# Reading a Protein Interface: A Minibinder on an RNA 2',3'-Cyclic Phosphodiesterase

The target is the RNA 2',3'-cyclic phosphodiesterase from Magnetobacterium, and the binder is a 93-residue helical minibinder.

Target sequence: MKTRAFIAVNIVEPVRLEIDSVIAPMRQTYRGVKWVKRENLHLTLKFLGDVDQGQIRRVEFALQGVCDLHRPFDVVLRAVGGFPNLKQPKVLWIGLENDTNLQRLHRDIDAALSDVGFTREDKPFSAHLTIGRLRDGDNSTNLAEKLTPLKTKNFGLSPVSAIALLSSRLKQGGPIYSVIREFPLSG

Starting binder sequence: MKTFEEYADLLSKAPNKEEAKKIAKEFEEDYPEAIKELDKILSFEEDDPGYHAMKAYNKLLDKYSKEEVDKSINALFKFGGGSKDGIKSILEQ

In silico complex, binder last:
Amino acid sequence: MKTRAFIAVNIVEPVRLEIDSVIAPMRQTYRGVKWVKRENLHLTLKFLGDVDQGQIRRVEFALQGVCDLHRPFDVVLRAVGGFPNLKQPKVLWIGLENDTNLQRLHRDIDAALSDVGFTREDKPFSAHLTIGRLRDGDNSTNLAEKLTPLKTKNFGLSPVSAIALLSSRLKQGGPIYSVIREFPLSG
Amino acid sequence: MKTFEEYADLLSKAPNKEEAKKIAKEFEEDYPEAIKELDKILSFEEDDPGYHAMKAYNKLLDKYSKEEVDKSINALFKFGGGSKDGIKSILEQ
């Protein structure tokens, strides 16, 4: 039996609320955007795809080893951006500042999982938090103008004290995430 | 054989989905690996579309300019390439 799994960092509640306070007013006006639910806001480190129980156990062992070597750290969530750009965005995200330790953690996770059989990332990790996606053919009038003031908004500091291995199930209302296991940063 | 930039221009100027389909088919024949990465960007991945799109985008920027990659993405998205089926939604009408 295979499980769709990924590795992520959770965002602390005060930052989640600040992000949601910005998104909530826009949900009604910009219905052409599929907004990420407040409870689903997270920073993805690596997707694993469909994995069996043996692979999950090997991943858990590898993640424990990495997390034993990393101390807790902080990241700052700042600036709404758009992919491929903010003028004609297809995906909306929040960027990170002060993410050097997150980059090191990601690099070590990626290396450890390569030893267990997962494909290495070719490119530098681009840390971001997805907040929404424009639907096919969407023409959200004035969306770029509404996002412009948010290009410099600081959503706050989020301590990173653990990573999570999560499972995903796609339902009619979007993905439902369940925690397989959390791994404290104890270095 | 047309360049990636020429395909991006043709797609951006395509007057309708039928012409976009013809251009996209030729583009795929000439640049199959690039179309594969564009498909990852354009497919409707509900599990963190930003993560998947950014990964594929960075891979494309190794070979192609930001301008031509962005132009291709915007043009294909306009013709329905941002659906669950990605570029297949354009090619298979």

The enzyme belongs to the 2H phosphoesterase family, whose two His-x-Thr motifs, here His42 to Thr44 and His128 to Thr130, line the catalytic cleft. The binder sits over this region. Around it the target offers an exposed aromatic, Phe83, and several basic side chains, among them Arg4, Lys34, Lys90 and Arg133.

In the starting model, the binder's acidic loop (Glu45 to Asp48) faces target Arg4 and Lys34. Helix 4 follows, with binder Ala53, Met54 and Tyr57 against target Phe83. Helix 5 brings binder Asn74 and Phe77 to target Lys90.

Structures and outcomes alike are computed by a prediction model; no experiment has confirmed any of them.

Each trial changes the parent sequence, meaning the best design so far.

## Trial 1: Lys59Glu and Phe77Tyr

Lys59Glu, in helix 4, is combined with Phe77Tyr, in helix 5. The double mutant is predicted to bind much more weakly, and the parent sequence stays as it is. In the parent, binder Phe77 lies against target Lys90, Leu134 and Asp136, while binder Lys59 only grazes target Lys123. With both mutations the model no longer places the binder reliably, so there are no new contacts to read. The two changes cannot be separated, and the old contacts do not explain so large a loss.

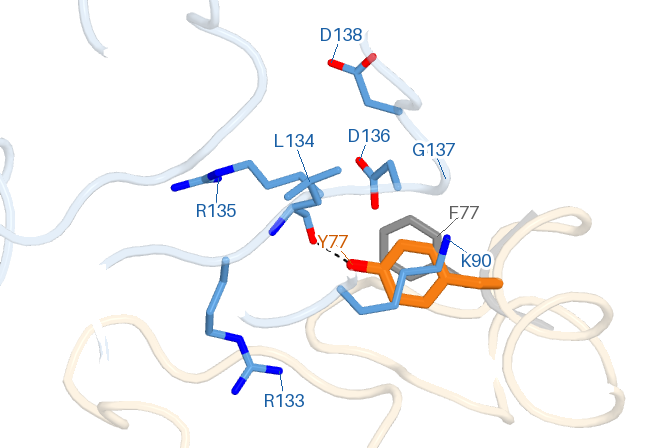
Phe77Tyr, with the old side chain in gray, the new one in orange, and target residues including Lys90, Leu134 and Asp136 in blue. Only one of the repeated predictions is pictured each time, with dashes for its possible hydrogen bonds; the discussion ignores those that don't recur across predictions.

## Trial 2: Gly50His and Tyr57Gln

Two helix 4 positions change: Gly50His at its start and Tyr57Gln further along. Predicted binding is about as tight as before, so the parent sequence is kept. Gly50 offers only backbone hydrogen bonds, to target His128 and Thr130. His50 instead reaches target Phe83, Val91, Trp93 and His128, and hydrogen-bonds to Trp93. Gln57 still touches target Phe83, as Tyr57 did, but the neighbouring Tyr51 loses its backbone hydrogen bond to target His128. Probably the new side-chain contacts are offset by the lost backbone ones.

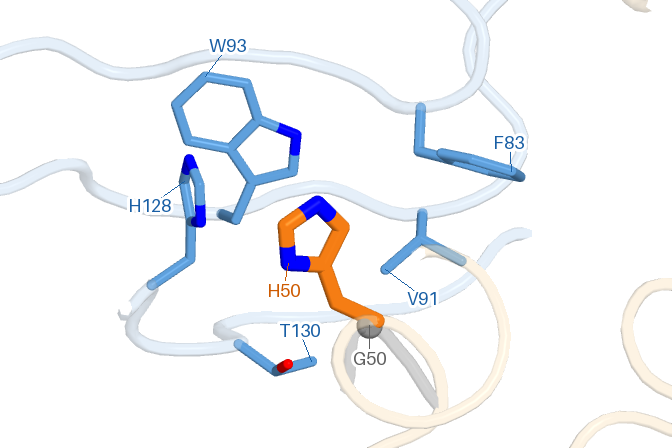
Gly50His, shown with target residues Phe83, Val91, Trp93, His128 and Thr130.

## Trial 3: Phe77Trp

Phe77Trp is made alone, in helix 5. It is predicted to make no real difference, and the parent sequence does not change. Trp77 keeps its contact with target Lys90 but gives up those with Leu134 and Asp136, while binder Ile73 gains a contact with Lys90. A larger aromatic is evidently tolerated here, though its size alone seems to bring no benefit in this setting.

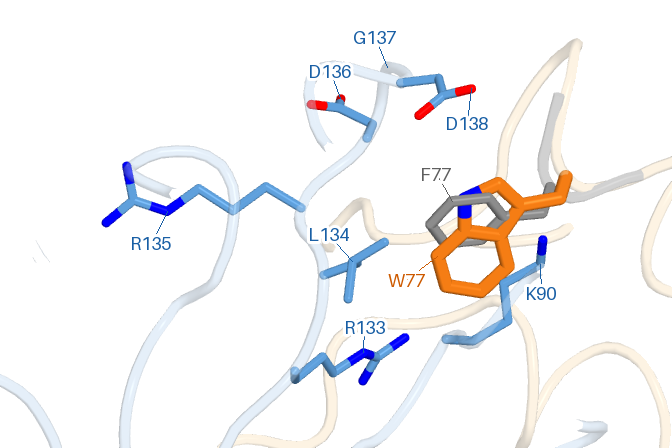
Phe77Trp, shown with target residues including Lys90, Leu134 and Asp136.

## Trial 4: Asp48Glu and Gly81Ala

Asp48Glu lengthens an acid in the loop before helix 4, and Gly81Ala adds a methyl group in the loop after helix 5. The pair is predicted to bind more tightly and becomes the new parent sequence. Asp48 hydrogen-bonds to target Thr44 and Thr130. Glu48 touches target Phe6, His42, Thr44, Phe47 and Tyr177, with hydrogen bonds to His42, Thr44 and Tyr177. Ala81, like Gly81, barely meets target Asp136. The longer acid's reach is the likelier reason, although the two mutations are not tested apart.

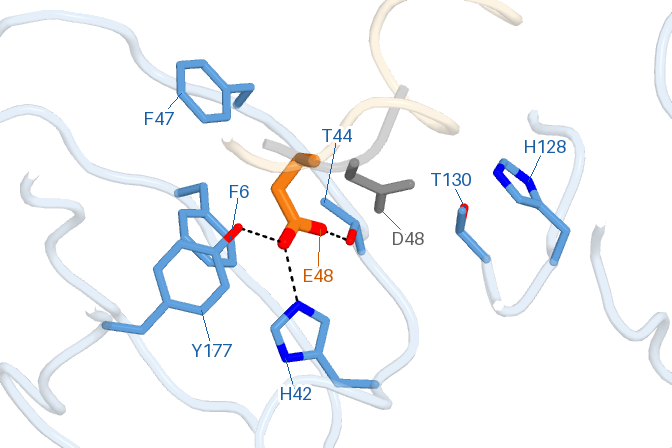
Asp48Glu, shown with target residues including His42, Thr44, Phe47 and Tyr177.

## Trial 5: Leu42Phe and Tyr51Lys

Leu42Phe, at the end of helix 3, joins Tyr51Lys, near the start of helix 4. Predicted binding is much weaker, and the parent sequence stands. Leu42 contributes a backbone hydrogen bond to target Arg133. Tyr51 lies against target Thr44, Lys46 and Phe47 and hydrogen-bonds to Glu121 and to the backbone of Phe47. The mutant has no dependable pose. Lysine replaces an aromatic ring with a positive charge near target Lys46, which may contribute, but Leu42Phe could equally be responsible.

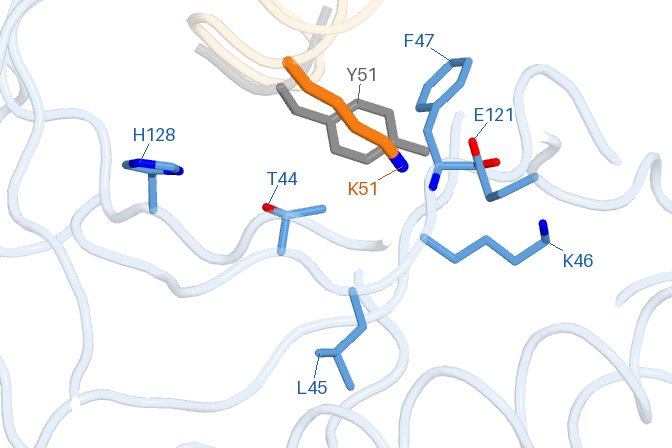
Tyr51Lys, shown with target residues including Thr44, Lys46, Phe47 and Glu121.

## Trial 6: Glu48Tyr and Asp62Glu

Glu48Tyr, in the acidic loop, is paired with Asp62Glu, in helix 4. The model expects much weaker binding, so the parent sequence is retained. Glu48 holds the hydrogen bonds to target His42, Thr44 and Tyr177 described in Trial 4; Asp62 forms a salt bridge with target Lys123. Again the binder's placement becomes unreliable. Glu62 keeps its negative charge whereas Tyr48 loses one, so position 48 is the more plausible culprit, without proof.

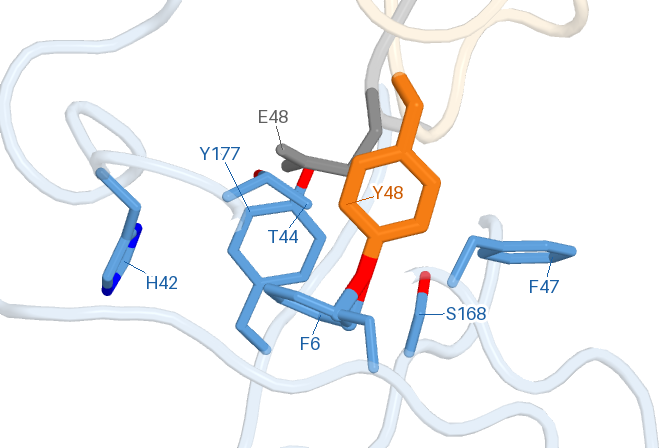
Glu48Tyr, shown with target residues including His42, Thr44, Phe47 and Tyr177.

## Trial 7: Gly50Ile and Phe77Trp

Gly50Ile, at the start of helix 4, is combined with Phe77Trp, in helix 5. Together they are predicted to bind more tightly, and both enter the parent sequence. Gly50 barely touches the target, whereas Ile50 packs against target Phe83, Val91 and His128. Trp77 keeps Phe77's contacts with target Lys90 and Leu134 and adds hydrogen bonds to the backbone of Arg135 and Gly137. Burying a greasy side chain beside Phe83 and Val91 probably helps. The same tryptophan made no difference alone in the starting design, but this background differs, so the credit stays shared.

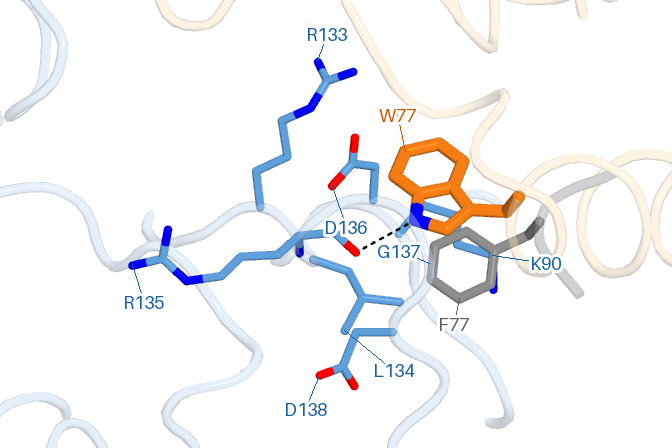
Phe77Trp, shown with target residues including Lys90, Leu134, Arg135 and Gly137.

## Trial 8: Glu45Asp and Lys66Arg

Glu45Asp shortens an acid in the loop, and Lys66Arg swaps one base for another in helix 5. The result is predicted to bind much more weakly, leaving the parent sequence unchanged. Glu45 rests against target Leu170. Asp45 loses that contact but gains a salt bridge with target Arg4 and a backbone hydrogen bond to Arg133. Nearby, binder Asp47 loses its contacts with target Phe47 and Ser168. Arg66 has no lasting contact, and Lys66 had little. The shorter side chain may disturb the loop, but the contacts do not fully account for the size of the drop.

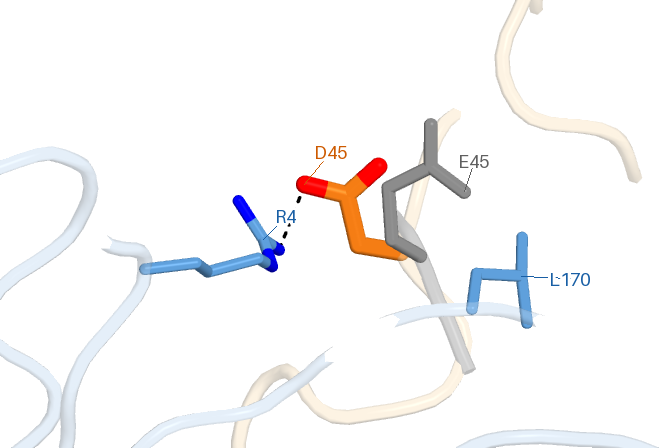
Glu45Asp, shown with target residues Arg4 and Leu170.

## Trial 9: Glu48Asp and Trp77Phe

Glu48Asp and Trp77Phe each restore a residue of the starting design. The double mutant is predicted to bind more weakly, and the parent sequence is kept. Asp48 retains the salt bridge that Glu48 makes with target Arg4 but loses contact with target Phe47. Phe77 still packs around target Lys90 and Leu134, without tryptophan's hydrogen bonds to Arg135 and Gly137. Both smaller side chains give something up, which likely explains the loss between them.

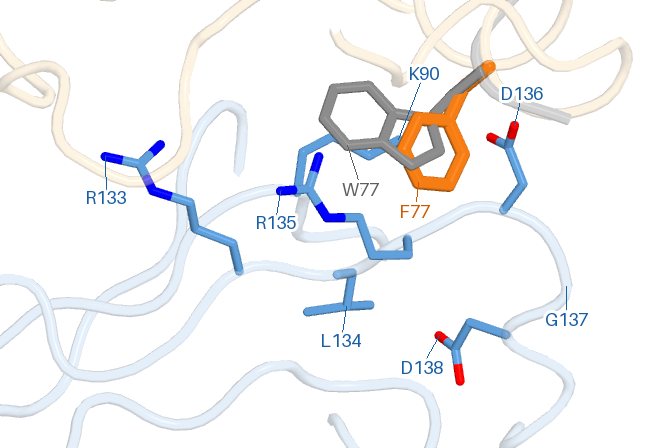
Trp77Phe, shown with target residues including Lys90, Leu134, Arg135 and Gly137.

## Trial 10: Met54Glu

Met54Glu is a single mutation in the middle of the helix 4 contact surface. It is predicted to bind more tightly and joins the parent sequence. Met54 packs on target Phe83 and His128. Glu54 keeps the contact with Phe83 and hydrogen-bonds to His128, while neighbouring His52 gains a contact with target Phe47. A polar, acidic group probably suits the histidine better than a thioether does. Since nothing else changes, this gain belongs to position 54.

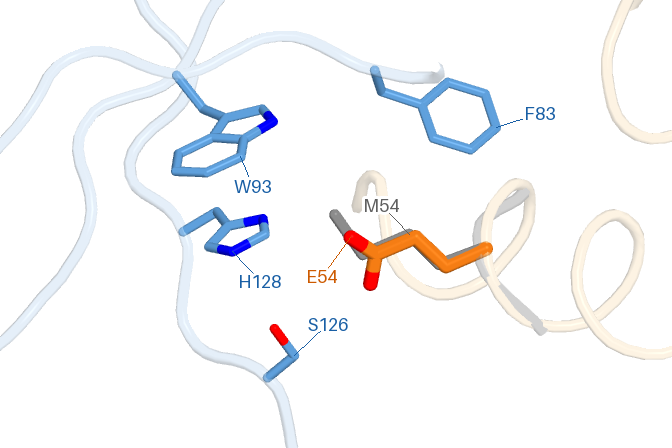
Met54Glu, shown with target residues Phe83, Trp93, Ser126 and His128.

## Trial 11: Glu37Phe and Ile90Tyr

Glu37Phe lies in helix 3 and Ile90Tyr in the C-terminal helix 6, both away from the interface. Binding is predicted to be weaker, and the parent sequence remains. Neither position has a steady target contact before or after. Elsewhere, binder Asp70 loses its contact with target Pro84, and Ser83 gains a backbone hydrogen bond to target Asp136. These small shifts do not clearly explain the result.

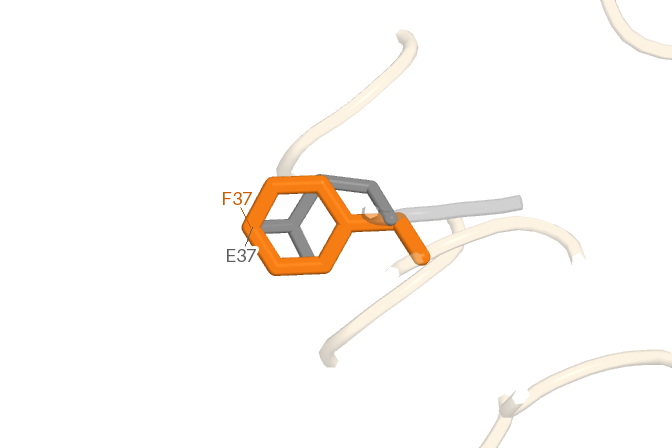
Glu37Phe, at a position with no target residue close enough to be drawn.

## Trial 12: Glu48Asn and Tyr57Phe

Glu48Asn removes a charge from the loop, and Tyr57Phe removes a hydroxyl from helix 4. The pair is predicted to bind much more weakly, so the parent sequence holds. Asn48 still touches target Phe47 but loses the salt bridge with Arg4. Phe57 keeps Tyr57's contacts with target Phe83 and Pro84. Binder Glu45, Glu46 and Asp47 also lose contacts, with target Leu170, Lys34 and Ser168 respectively. Loss of the charge facing Arg4 is the likelier cause, though Tyr57Phe is not excluded.

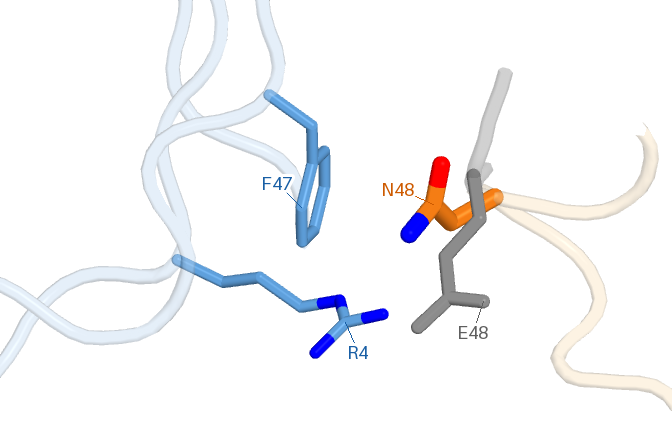
Glu48Asn, shown with target residues Arg4 and Phe47.

## Trial 13: Phe44Leu and Asp47Lys

Phe44Leu and Asp47Lys both alter the loop between helices 3 and 4. Weaker binding is predicted, and the parent sequence is not replaced. Asp47 makes a salt bridge with target Arg4 and a hydrogen bond to Ser168. Lys47 keeps a hydrogen bond to Ser168 but sets a positive charge close to Arg4. Leu44 loses Phe44's packing on target Val91 and Arg133, keeping only the backbone hydrogen bond to Arg133. Repulsion between like charges probably contributes, alongside any cost of the smaller Leu44.

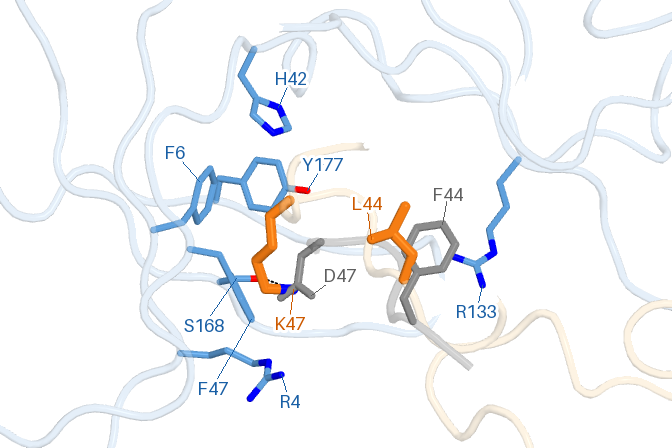
Asp47Lys and Phe44Leu, shown with target residues including Arg4, Phe47, Arg133 and Ser168.

## Trial 14: Glu48Leu and Ile73Val

Glu48Leu changes the loop, and Ile73Val trims a side chain in helix 5. The double mutant is predicted to bind more weakly; the parent sequence carries on. Leu48 still packs on target Phe47, but the salt bridge with Arg4 is gone. Val73 keeps Ile73's contact with target Lys90. A neutral side chain cannot pair with Arg4's charge, the most visible difference here.

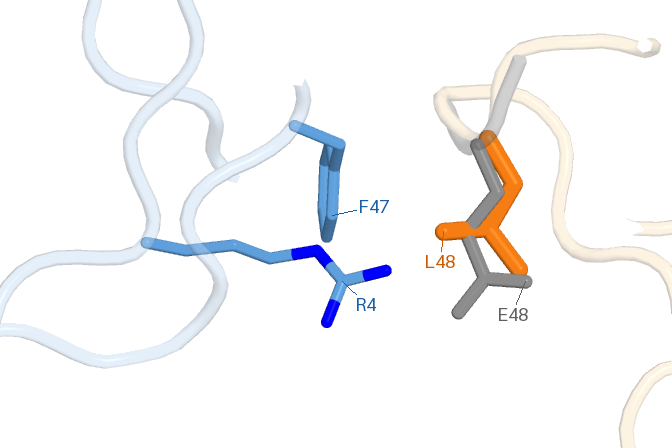
Glu48Leu, shown with target residues Arg4 and Phe47.

## Trial 15: Tyr51Glu and Asn74Asp

Tyr51Glu, in helix 4, accompanies Asn74Asp, in helix 5. Predicted binding is essentially unchanged, and the parent sequence stays. Tyr51 packs on target Phe125 and hydrogen-bonds to the backbone of Phe47; Glu51 barely touches the target. Asn74 hydrogen-bonds to target Gln88 and Lys90, whereas Asp74 forms a salt bridge with Lys90. The new charge pairing may compensate for what Tyr51 gives up.

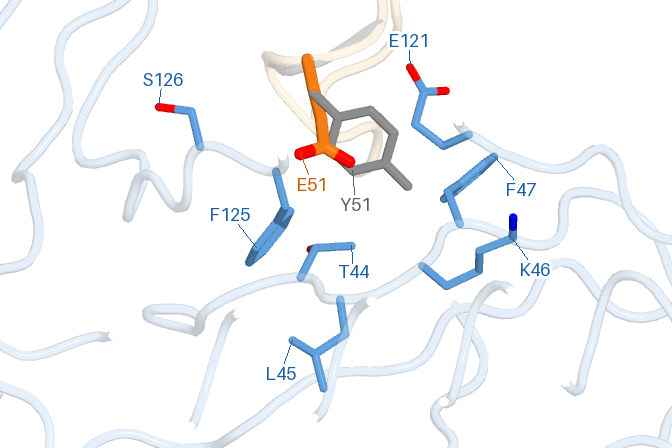
Tyr51Glu, shown with target residues including Phe47, Glu121 and Phe125.

## Trial 16: Ala53Phe and Trp77Phe

Ala53Phe puts a large ring in helix 4, while Trp77Phe reduces one in helix 5. The model predicts weaker binding, and the parent sequence is unaltered. Phe53 extends Ala53's contact with target Phe83 to Lys90 and Val91. Meanwhile binder Ile41 loses Phe83, Tyr51 loses Phe125 and Glu54 loses its hydrogen bond to His128. Phe77 again lacks tryptophan's hydrogen bonds to Arg135 and Gly137. The bulk at position 53 perhaps displaces its neighbours, but the two effects remain entangled.

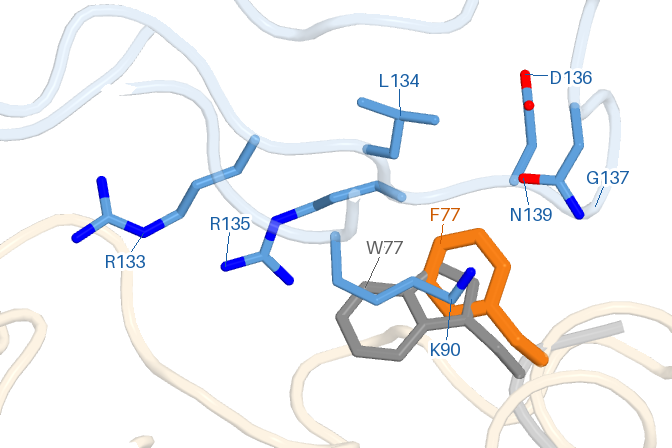
Trp77Phe, shown with target residues including Lys90, Leu134, Arg135 and Gly137.

## Trial 17: Phe44Ile and Glu46Asp

Phe44Ile and Glu46Asp are both in the loop. The variant is predicted to bind about as tightly as the parent sequence, which is kept. Ile44 loses Phe44's contacts with target Val91 and Arg133. Asp46 preserves the salt bridge with target Lys34, adds one with Arg135 and gains a backbone hydrogen bond to Arg133. Binder Glu48 loses its salt bridge with Arg4. The acid's extra pairing plausibly balances these losses.

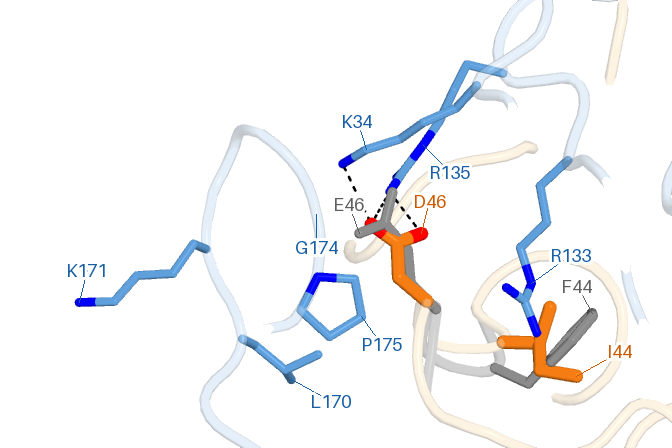
Glu46Asp and Phe44Ile, shown with target residues including Lys34, Arg133, Arg135 and Pro175.

## Trial 18: Ile41Phe and Phe44Asp

Ile41Phe, in helix 3, is joined by Phe44Asp, in the loop. Much weaker binding is predicted, and the parent sequence is retained. Phe41 keeps target Phe83 and adds Pro84 and Lys90. Asp44, however, barely touches the target where Phe44 packed on Val91 and Arg133, and binder Glu48 loses its salt bridge with Arg4. Replacing an aromatic with a small charged residue beside Val91 is a likely weakness, though Ile41Phe may share the blame.

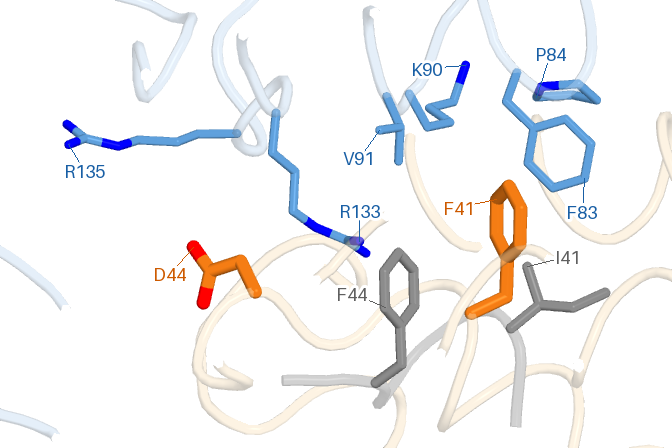
Ile41Phe and Phe44Asp, shown with target residues including Phe83, Lys90, Val91 and Arg133.

## What this target wants from a binder

The overall best is the parent sequence carried forward from Trial 10, with Asp48Glu, Gly50Ile, Met54Glu, Phe77Trp and Gly81Ala. It is predicted to bind much more tightly than the starting design.

Final binder sequence: MKTFEEYADLLSKAPNKEEAKKIAKEFEEDYPEAIKELDKILSFEEDEPIYHAEKAYNKLLDKYSKEEVDKSINALWKFGAGSKDGIKSILEQ

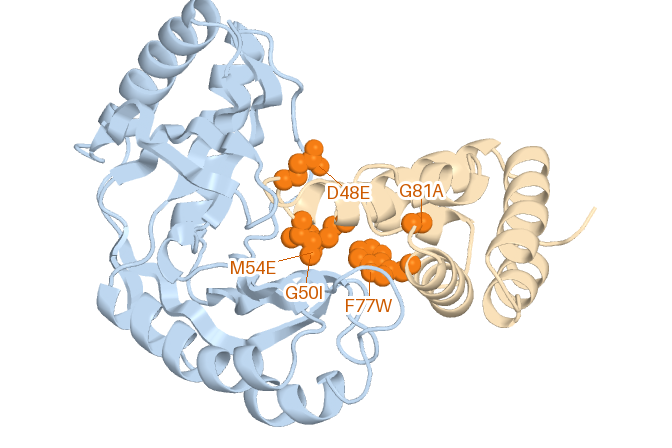
The whole final complex, with the target in pale blue, the binder in pale orange, and the side chains that differ from the start as orange spheres.

The predictions favor an acidic loop facing the target's basic patch. Position 48 suits glutamate: aspartate, asparagine, leucine and tyrosine all come with weaker predicted binding, though always beside a second mutation. Position 47 favors aspartate near target Arg4, and lysine there looks unwise. At position 46, glutamate or aspartate can pair with target Lys34. At position 45, glutamate appears preferable to aspartate, again with a partner mutation clouding the comparison.

Around target Phe83 and Val91, the binder needs hydrophobic surface. Isoleucine at position 50 fits this need, although its gain arrives together with Trp77. Position 44 seems to accept phenylalanine or isoleucine, while aspartate is a poor prospect. More bulk is not automatically better, as phenylalanine at position 53 suggests.

Position 54 gives the clearest lesson: glutamate, tested alone, improves the prediction while touching Phe83 and hydrogen-bonding to His128. Position 77 wants a large aromatic near target Lys90 and Leu134. Tryptophan is neutral alone in the starting design but part of a later gain, and returning to phenylalanine twice accompanies a loss. At position 74, asparagine and aspartate both offer Lys90 a suitable partner.

The predictions advise against placing positive charge near Arg4, removing the acid at position 48, or assuming that residues far from the interface are free to change. Trial 11 shows a predicted loss that contacts alone do not explain.